User: The target is a DUF2185 domain-containing protein from Oscillospiraceae.

Target sequence: MAHFPFTERPDLLVLTCTHVLEGGDVKLVCHHFDDNTWEFMCGGEHTEEDAIVMSVGELCEMDASLNLLCDLPVGAAASRRSRQHAWQRGRISGEDFYPAADSRMH

Starting antibody Fv, numbered sequentially along each chain: VH: EVQLVESGGGLVQPGGSLRLSCAASGFTSKKPSSNWVRQAPGKGLEWVSWINYNGRYTYYADSVKGRFTISRDNAKNSLSLQMNSLRDEDTAVYYCARDTVRRITDIKLVWGQGTTVTVSS VL: DIQMTQSPSSVSASVGDRVTITCRASQGINITLAWYQQKPGKAPKFLIYAASKLDSGVPSRFSGSGSGTDFTLTISSLQPEDFATYYCLQQLTTPYTFGGGTKVEIK

Co-folded model of the target and the binder:
């Protein structure tokens, strides 16, 4: 907890899911444009019953690799296959993730 | 129908202690973050304490920090507030409230009926 | 902590009046603001979330607006059942914080 590099306060409430709390990896992170909120998800299917509120500080204590996303801008997203893989930044449109690397190759 | 029921309120002298409890009926095995909120007679709502889903993180209003302890027992679906070193200003109706999350901008508090704590010499 | 300053503390109004209640956050909370209605002896009732969205079953005479630090609850034509105390609530961070409340009472 000594290093929390987000500009947000560590007590900022964010959305995650039961799957992450039960030991799953965070595989999809969204910094939503419409309401300027964060979601830290397992990347799988969810129902409303799976929604969990935590502080972003708590999540980063559970998985320090989330600190790599401290500069993820509003409207951006990041995805990875597992916590053993690097984050791929991009954006979400509808249900689909669009990697930034594709946009850089234009 | 889902209900939250507080208990443990009563009359207590300054410096005394009480333990409030909140039991849920009709809720599933979900473990939402939960709150205690109080309201002194004729006054506004004052948030008292918050506890996360597994009890590992807690927060307190400055007015109760060091005197009150929020806890939960997820096996029993219960929430508690241990109140020590009570003062006249702690006199209030105490509500438990669970966070019902649809989105992070849509966290509905589901309230109990309240239990009354009176701190009087 | 995020302080919520609500005004006025009370308003006297007649049935049919337009009532406006304001709430100001000490720092930006985007749209993470809810409004609750409370009648004497009852737990608060959820009215508005995300600053402007009505909860299911809330009459359309209620509306909310604002973003950032300045927020407004409006009752366009006050009805007898609307005499109550109204609270704003920020839920961007813990601790959650309520405004001081606005009592709407019969003139």
């Amino acid at each position: 907890m000594a290093h929390f590099p987000f500009t947000e306060r560590p007590d900022l409430l964010v959305l995650t899911c039961t799957h992450v709390l039960e030991g799953g990896d965070v595989k999809l992170v969204c910094h939503h444009f419409d309401d300027n909120t964060w979601e830290f998800m397992c990347g799988g299917e969810h129902t409303e019953e799976d929604a969990i509120v935590m502080s972003v500080g708590e999540l980063c204590e559970m998985d320090a690799s989330l600190n790599l996303l401290c500069d993820l801008p509003v409207g951006a997203a990041a995805s990875r296959r597992s916590r053993q893989h690097a984050w791929q930044r991009g954006r979400i449109s509808g249900e689909d993730f669009y990697p930034a690397a594709d946009s850089r190759m234009h | 129908e889902v209900q939250l029921v507080e208990s443990g309120g009563g009359l207590v002298q300054p410096g005394g202690s009480l333990r409030l409890s909140c039991a849920a009926s009709g809720f599933t095995s979900k473990k939402p973050s939960s709150n205690w909120v109080r309201q002194a007679p004729g006054k506004g709502l004052e948030w008292v304490s918050w506890i996360n889903y597994n009890g590992r993180y807690t927060y307190y209003a400055d007015s109760v920090k060091g005197r009150f302890t929020i806890s939960r027992d997820n096996a029993k679906n219960s929430l508690s507030l241990q109140m020590n070193s009570l003062r006249d200003e702690d006199t209030a109706v105490y509500y438990c409230a669970r966070d019902t999350v649809r989105r992070i901008t849509d966290i509905k508090l589901v309230w109990g009926q309240g239990t009354t704590v009176t701190v009087s010499s | 902590d995020i302080q919520m300053t609500q005004s006025p503390s009370s308003v006297s109004a007649s049935v049919g009046d337009r009532v406006t209640i304001t709430c100001r956050a000490s720092q930006g909370i985007n749209i993470t603001l809810a409004w609750y209605q409370q009648k004497p002896g009852k737990a608060p009732k959820f009215l508005i979330y995300a600053a402007s969205k009505l909860d299911s079953g809330v009459p359309s005479r209620f509306s909310g607006s604002g973003s950032g630090t300045d927020f407004t609850l409006t009752i366009s034509s006050l009805q007898p059942e609307d005499f109550a105390t109204y609270y704003c609530l920020q839920q961007l961070t813990t601790p959650y914080t309520f405004g001081g409340g606005t009592k709407v009472e019969i003139k």

Expert: All structures and outcomes here are predicted rather than measured, and real binding may differ.

User: What do heavy-chain Lys30Val and Arg103Lys do?

Expert: Predicted affinity is about the same, so the starting design remains the reference. Val30 rests against target Glu49 as the lysine does. Lys103 forms a salt bridge with target Asp35, which the arginine only grazes, but the pair brings no net benefit.

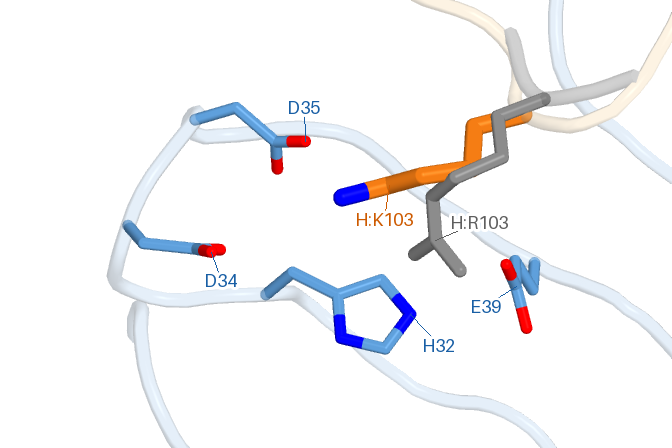
Heavy-chain Arg103Lys, with the old side chain gray, the new one orange, and target His32, Asp34, Asp35 and Glu39 blue. Dashes in these pictures mark polar contacts in a single prediction; the text goes by what most predictions agree on, which may be fewer bonds.

User: And heavy-chain Val101Tyr?

Expert: Predicted affinity decreases sharply. Val101, in CDR-H3, sits against target Ala51 and Val53, whereas the mutant cannot be placed reliably. This nonpolar patch probably lacks room for an aromatic ring.

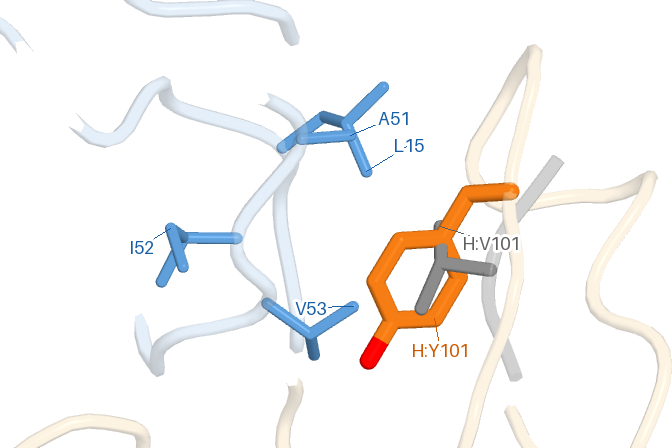
Heavy-chain Val101Tyr beside target Leu15, Ala51, Ile52 and Val53.

User: What about heavy-chain Arg103Glu with light-chain Thr94Ile?

Expert: There is a large decrease in predicted affinity. In the reference, Arg103 lies near target His32 and Asp35, and Thr94 meets target Leu13. The mutant's binding mode is uncertain. Glutamate might repel Asp35, but either mutation could be responsible.

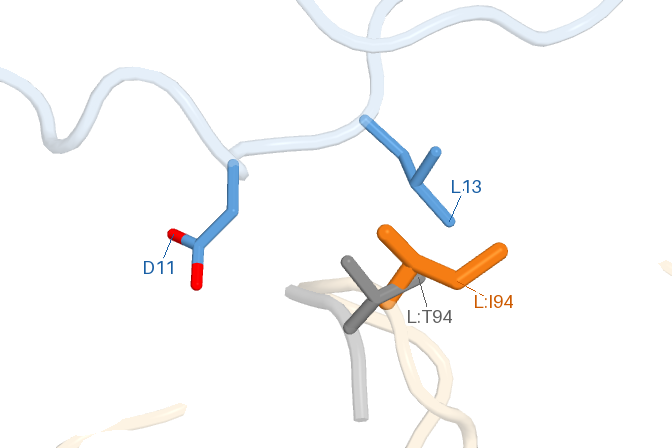
Light-chain Thr94Ile beside target Asp11 and Leu13.

User: How do light-chain Thr93Ala and Tyr96Ala fare?

Expert: Predicted affinity decreases. Position 93 gives up target Asp11 and only brushes Leu13, while light-chain positions 94 and 96 lose their packing against that leucine. Heavy-chain Ile104 also loses target Val14. New CDR-H3 contacts with target His32, Asp35 and Glu48 apparently fail to compensate.

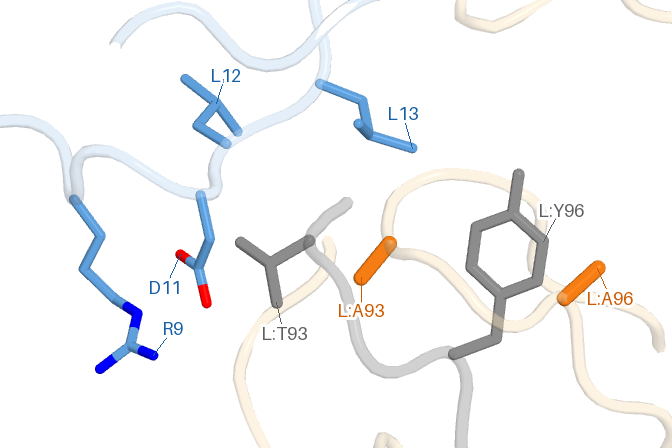
Light-chain Thr93Ala and Tyr96Ala with target Arg9, Asp11, Leu12 and Leu13.

User: What follows from heavy-chain Tyr59Leu?

Expert: It decreases predicted affinity. Tyr59 only skims target Ser55, and leucine finds no lasting partner, so the contacts explain little of the loss.

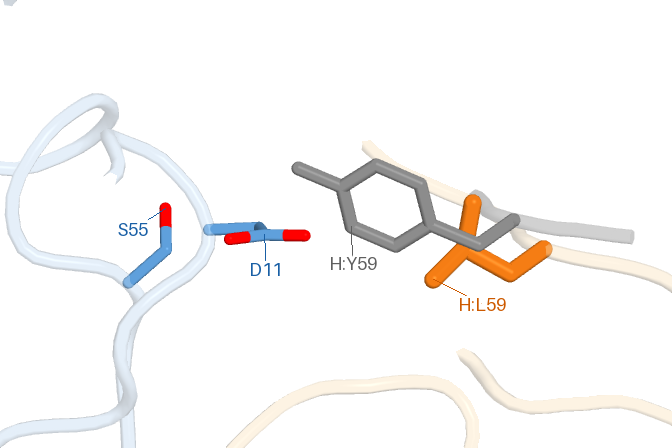
Heavy-chain Tyr59Leu with target Asp11 and Ser55.

User: And heavy-chain Ile104Asp with light-chain Thr94Asp?

Expert: Predicted affinity decreases greatly. Ile104 covers target Leu13, Val14, Thr37 and Val53, and Thr94 also touches Leu13. The mutant yields no dependable complex. Burying carboxylates against this largely nonpolar surface is probably costly, though their effects cannot be separated.

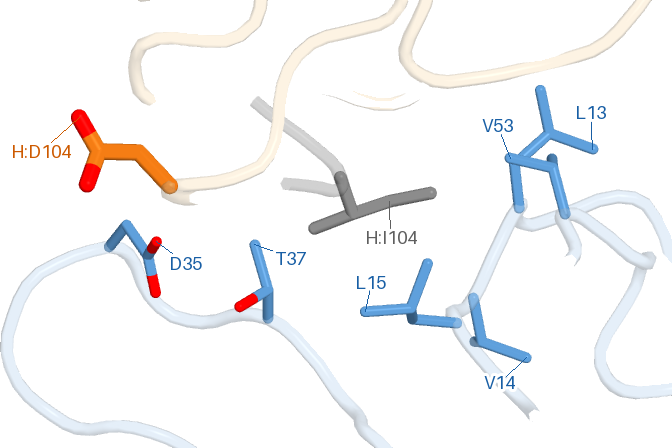
Heavy-chain Ile104Asp, overlaid on the reference pose, with target Leu13, Val14, Thr37 and Val53.

User: What about heavy-chain Tyr57Asp with light-chain Thr94Val?

Expert: This pair decreases predicted affinity. Tyr57 lies against target Glu58 and hydrogen-bonds to Glu61, so an aspartate there may face repulsion. The mutant's placement is too uncertain to tell whether Val94 still reaches target Leu13.

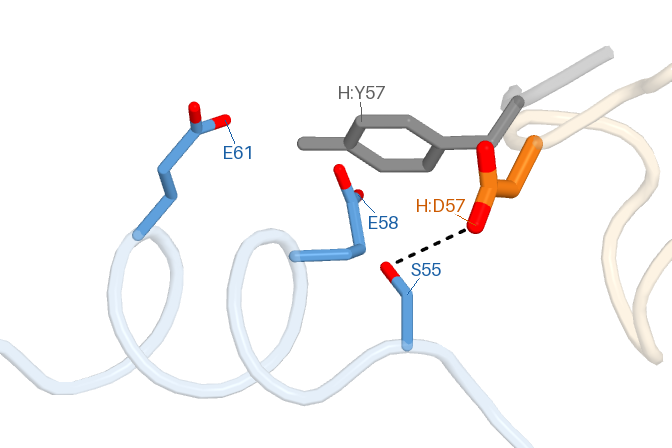
Heavy-chain Tyr57Asp near target Ser55, Glu58 and Glu61.

User: And heavy-chain Arg103Leu with light-chain Thr94Ile?

Expert: Predicted affinity decreases steeply. No reliable structure shows what replaces Arg103's slight contact with target His32 and Asp35, or Thr94's with target Leu13. Both mutants containing Ile94 fare badly, but both also remove Arg103, leaving the cause open.

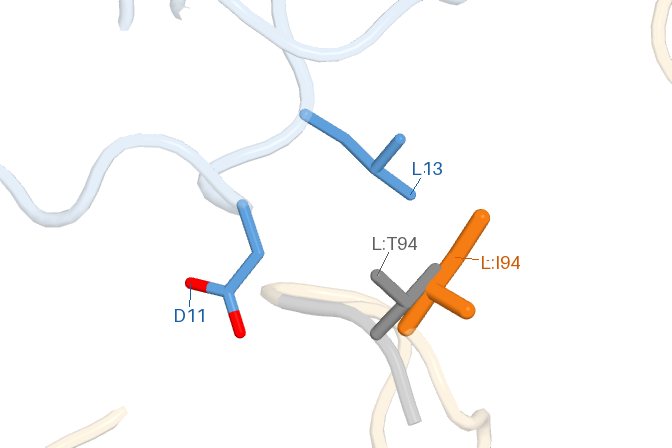
Light-chain Thr94Ile near target Asp11 and Leu13.

User: What does light-chain Ile31Leu do?

Expert: Predicted affinity hardly changes, and Ile31 stays. Either isomer leans against target Asp35, suggesting some tolerance of shape here.

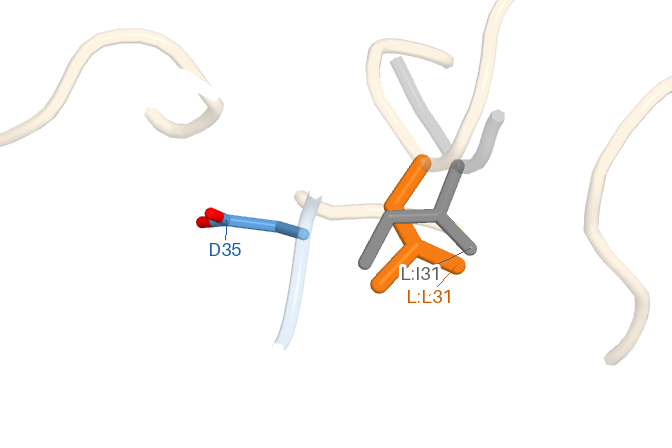
Light-chain Ile31Leu beside target Asp35.

User: And light-chain Leu92Ile?

Expert: Predicted affinity increases, and this mutant becomes the reference. Both residues touch target Leu12 and share a backbone-to-backbone hydrogen bond with target Leu13. These unchanged contacts do not explain the gain, although a beta-branched residue may favor the extended backbone suited to pairing with a strand.

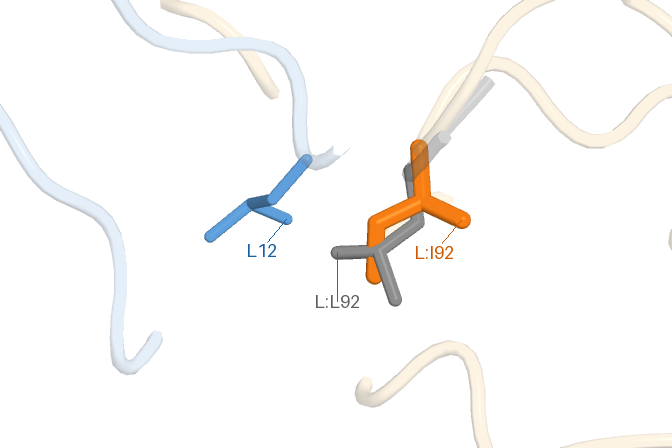
Light-chain Leu92Ile beside target Leu12.

User: What about heavy-chain Arg103Tyr with light-chain Ile92Leu?

Expert: A large decrease in predicted affinity follows. In the new reference, Arg103 rests on target His32 and forms salt bridges with Asp34 and Asp35, while the mutant has no clear docking position. Reverting position 92 undoes the previous gain, and losing the positive charge probably adds to the cost.

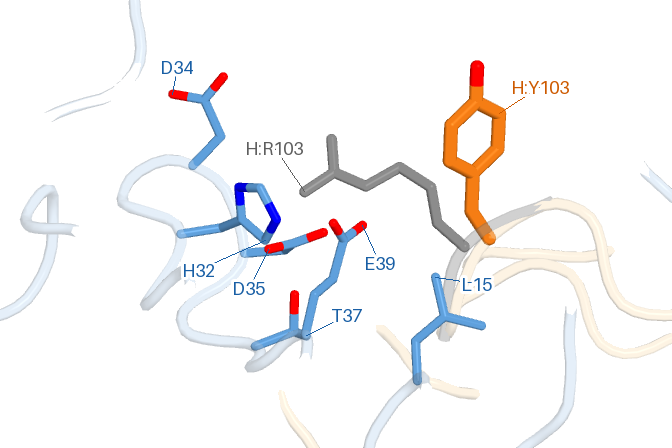
Heavy-chain Arg103Tyr among target His32, Asp34, Asp35 and Glu39.

User: How do heavy-chain Ile104Pro and light-chain Thr32Tyr fare?

Expert: Predicted affinity increases greatly, and both join the reference. Pro104 keeps target Val14 and Thr37 but trades Leu13 and Val53 for Leu15. Tyr32 reaches target Leu12, whereas the threonine has no stable contact. Nearby, light-chain Thr93 gains hydrogen bonds to target Asp11 and heavy-chain Thr105 meets target Thr37, though heavy-chain Val101 loses target Val53. Proline may stiffen the loop while tyrosine covers more nonpolar surface, but neither can be credited alone.

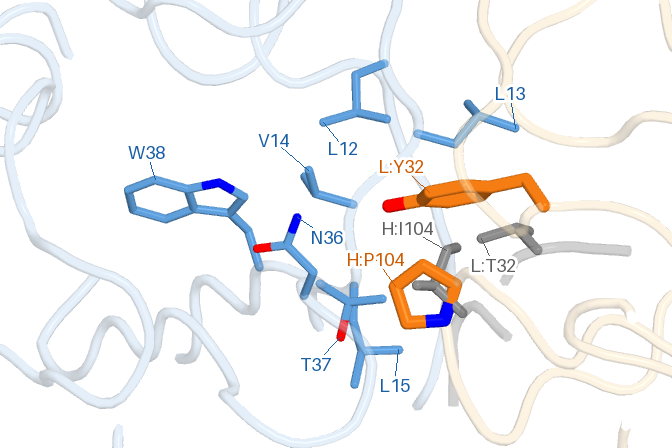
Heavy-chain Ile104Pro and light-chain Thr32Tyr with target Leu12, Leu13, Val14, Leu15 and Thr37.

User: And heavy-chain Pro104Arg?

Expert: It sharply decreases predicted affinity. Arg104 touches target Leu13, Val14 and Thr37 and hydrogen-bonds to the Leu13 backbone, but loses Leu15. Heavy-chain Arg103 also parts from target His32, Thr37 and Glu39. A long, charged side chain probably suits this site less well than a compact nonpolar one.

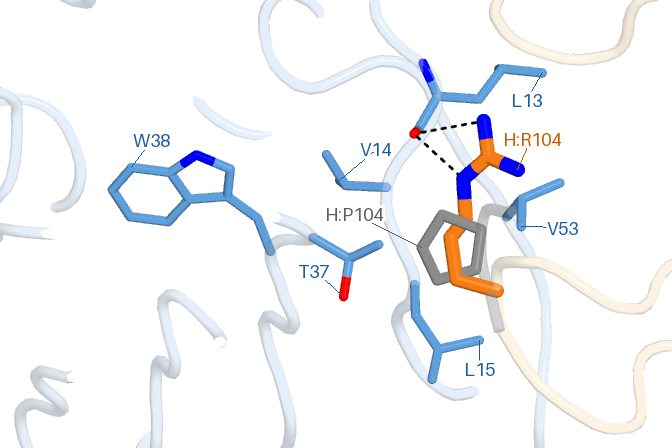
Heavy-chain Pro104Arg near target Leu13, Val14, Leu15 and Thr37.

User: What about light-chain Thr93Val and Thr94Arg?

Expert: Together they increase predicted affinity and are carried forward. Val93 gives up the hydrogen bonds to target Asp11 but lies against both it and Arg9. Where Thr94 now only grazes target Leu13, Arg94 packs against it and hydrogen-bonds to the backbone of target Val53, a reach that may help. Heavy-chain Tyr53 gains a hydrogen bond to the backbone of target Thr18. Heavy-chain Arg103 loses the same contacts as in the previous mutant, so those seem dispensable.

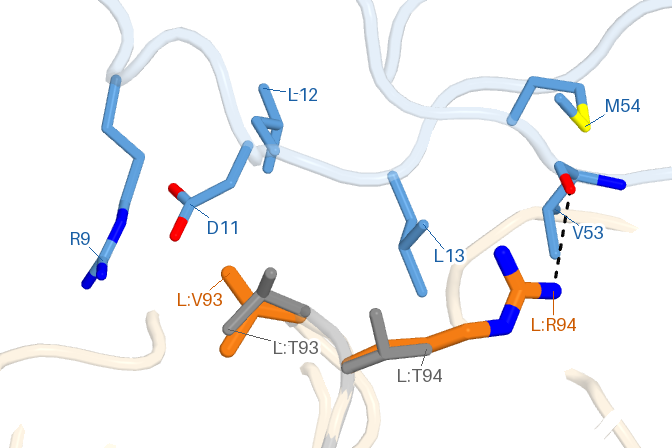
Light-chain Thr93Val and Thr94Arg with target Arg9, Asp11, Leu13 and Val53.

User: And heavy-chain Arg102Glu with Ile107Tyr?

Expert: Predicted affinity decreases substantially. In the reference, Arg102 brushes target Leu15 and Ile107 sits on target Val53, but the mutant's arrangement is unresolved. Tyrosine may crowd the valine, or glutamate may be unwelcome near this acidic target.

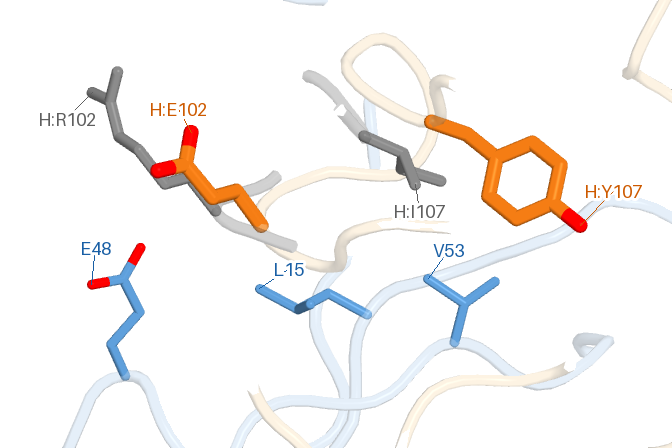
Heavy-chain Arg102Glu and Ile107Tyr with target Leu15, Glu48 and Val53.

User: What do heavy-chain Tyr53Arg and Ile107Met do?

Expert: They cause a large decrease in predicted affinity. Tyr53 nestles among target Thr18, Leu21, Glu22 and Ile52, hydrogen-bonding to Glu22 and the Thr18 backbone. Of these residues, Arg53 keeps only Thr18, adding packing and a backbone hydrogen bond at target Glu49. Met107 still meets target Val53, so the lost ring is the likelier cause, though it is not tested alone.

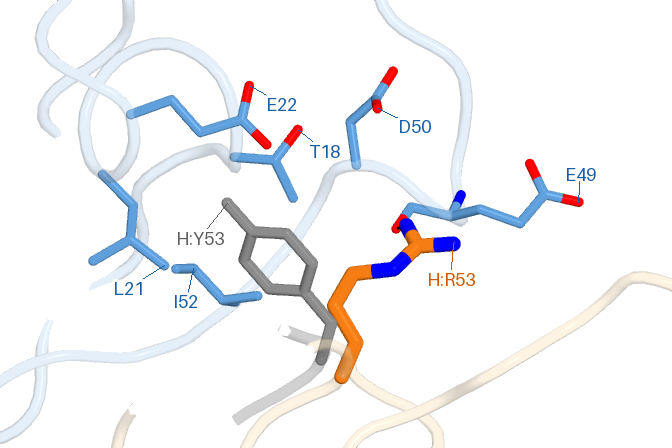
Heavy-chain Tyr53Arg among target Thr18, Leu21, Glu22, Glu49 and Ile52.

User: And light-chain Ile92Tyr with Tyr96Trp?

Expert: Predicted affinity holds roughly steady, so the reference stands. Tyr92 preserves the contact with target Leu12 and the backbone bond to Leu13. Trp96 engages that leucine more fully than the tyrosine does, and heavy-chain Pro104 gains target Val53, but light-chain Val93 loses target Arg9. These shifts may cancel.

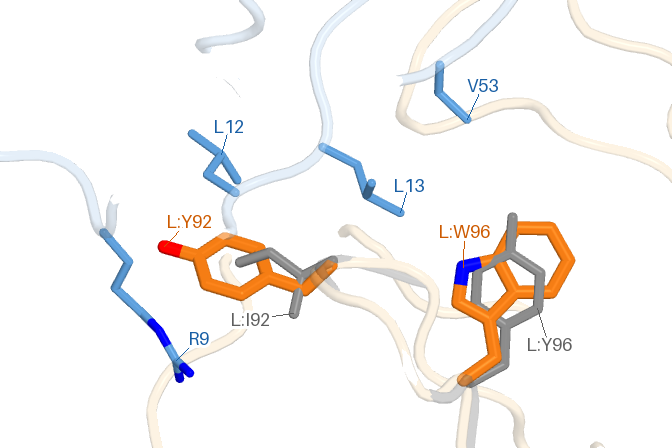
Light-chain Ile92Tyr and Tyr96Trp with target Arg9, Leu12, Leu13 and Val53.

User: Which design is best overall?

Expert: It combines heavy-chain Ile104Pro with light-chain Thr32Tyr, Leu92Ile, Thr93Val and Thr94Arg. Predicted affinity increases greatly over the start, and the interface is modelled with confidence.

Final sequence: VH: EVQLVESGGGLVQPGGSLRLSCAASGFTSKKPSSNWVRQAPGKGLEWVSWINYNGRYTYYADSVKGRFTISRDNAKNSLSLQMNSLRDEDTAVYYCARDTVRRPTDIKLVWGQGTTVTVSS VL: DIQMTQSPSSVSASVGDRVTITCRASQGINIYLAWYQQKPGKAPKFLIYAASKLDSGVPSRFSGSGSGTDFTLTISSLQPEDFATYYCLQQIVRPYTFGGGTKVEIK

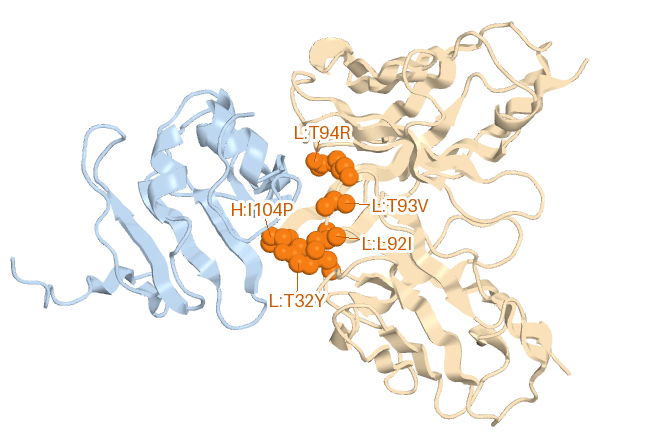
The final complex, with the target pale blue, the antibody pale orange and the mutated side chains as orange spheres.

User: What does this target want from a binder?

Expert: The predictions favor close nonpolar packing along target Leu12 to Leu15 and Ala51 to Val53. Heavy-chain Val101, Pro104 and Ile107 supply aliphatic side chains, while light-chain Tyr32 and Ile92 cover target Leu12. Light-chain Ile92 and the long Arg94 add hydrogen bonds to the target backbone.

Around that core, they favor an aromatic hydrogen-bonding residue at heavy-chain 53, tyrosines at heavy-chain 57 and 59, and a positive charge at heavy-chain 103 facing target Asp34 and Asp35.

The clearest things to avoid are a bulky ring at heavy-chain 101 and arginine at heavy-chain 104. Paired mutations also argue, less directly, against adding acidic residues at the interface or trimming light-chain 93 and 96 together to alanine.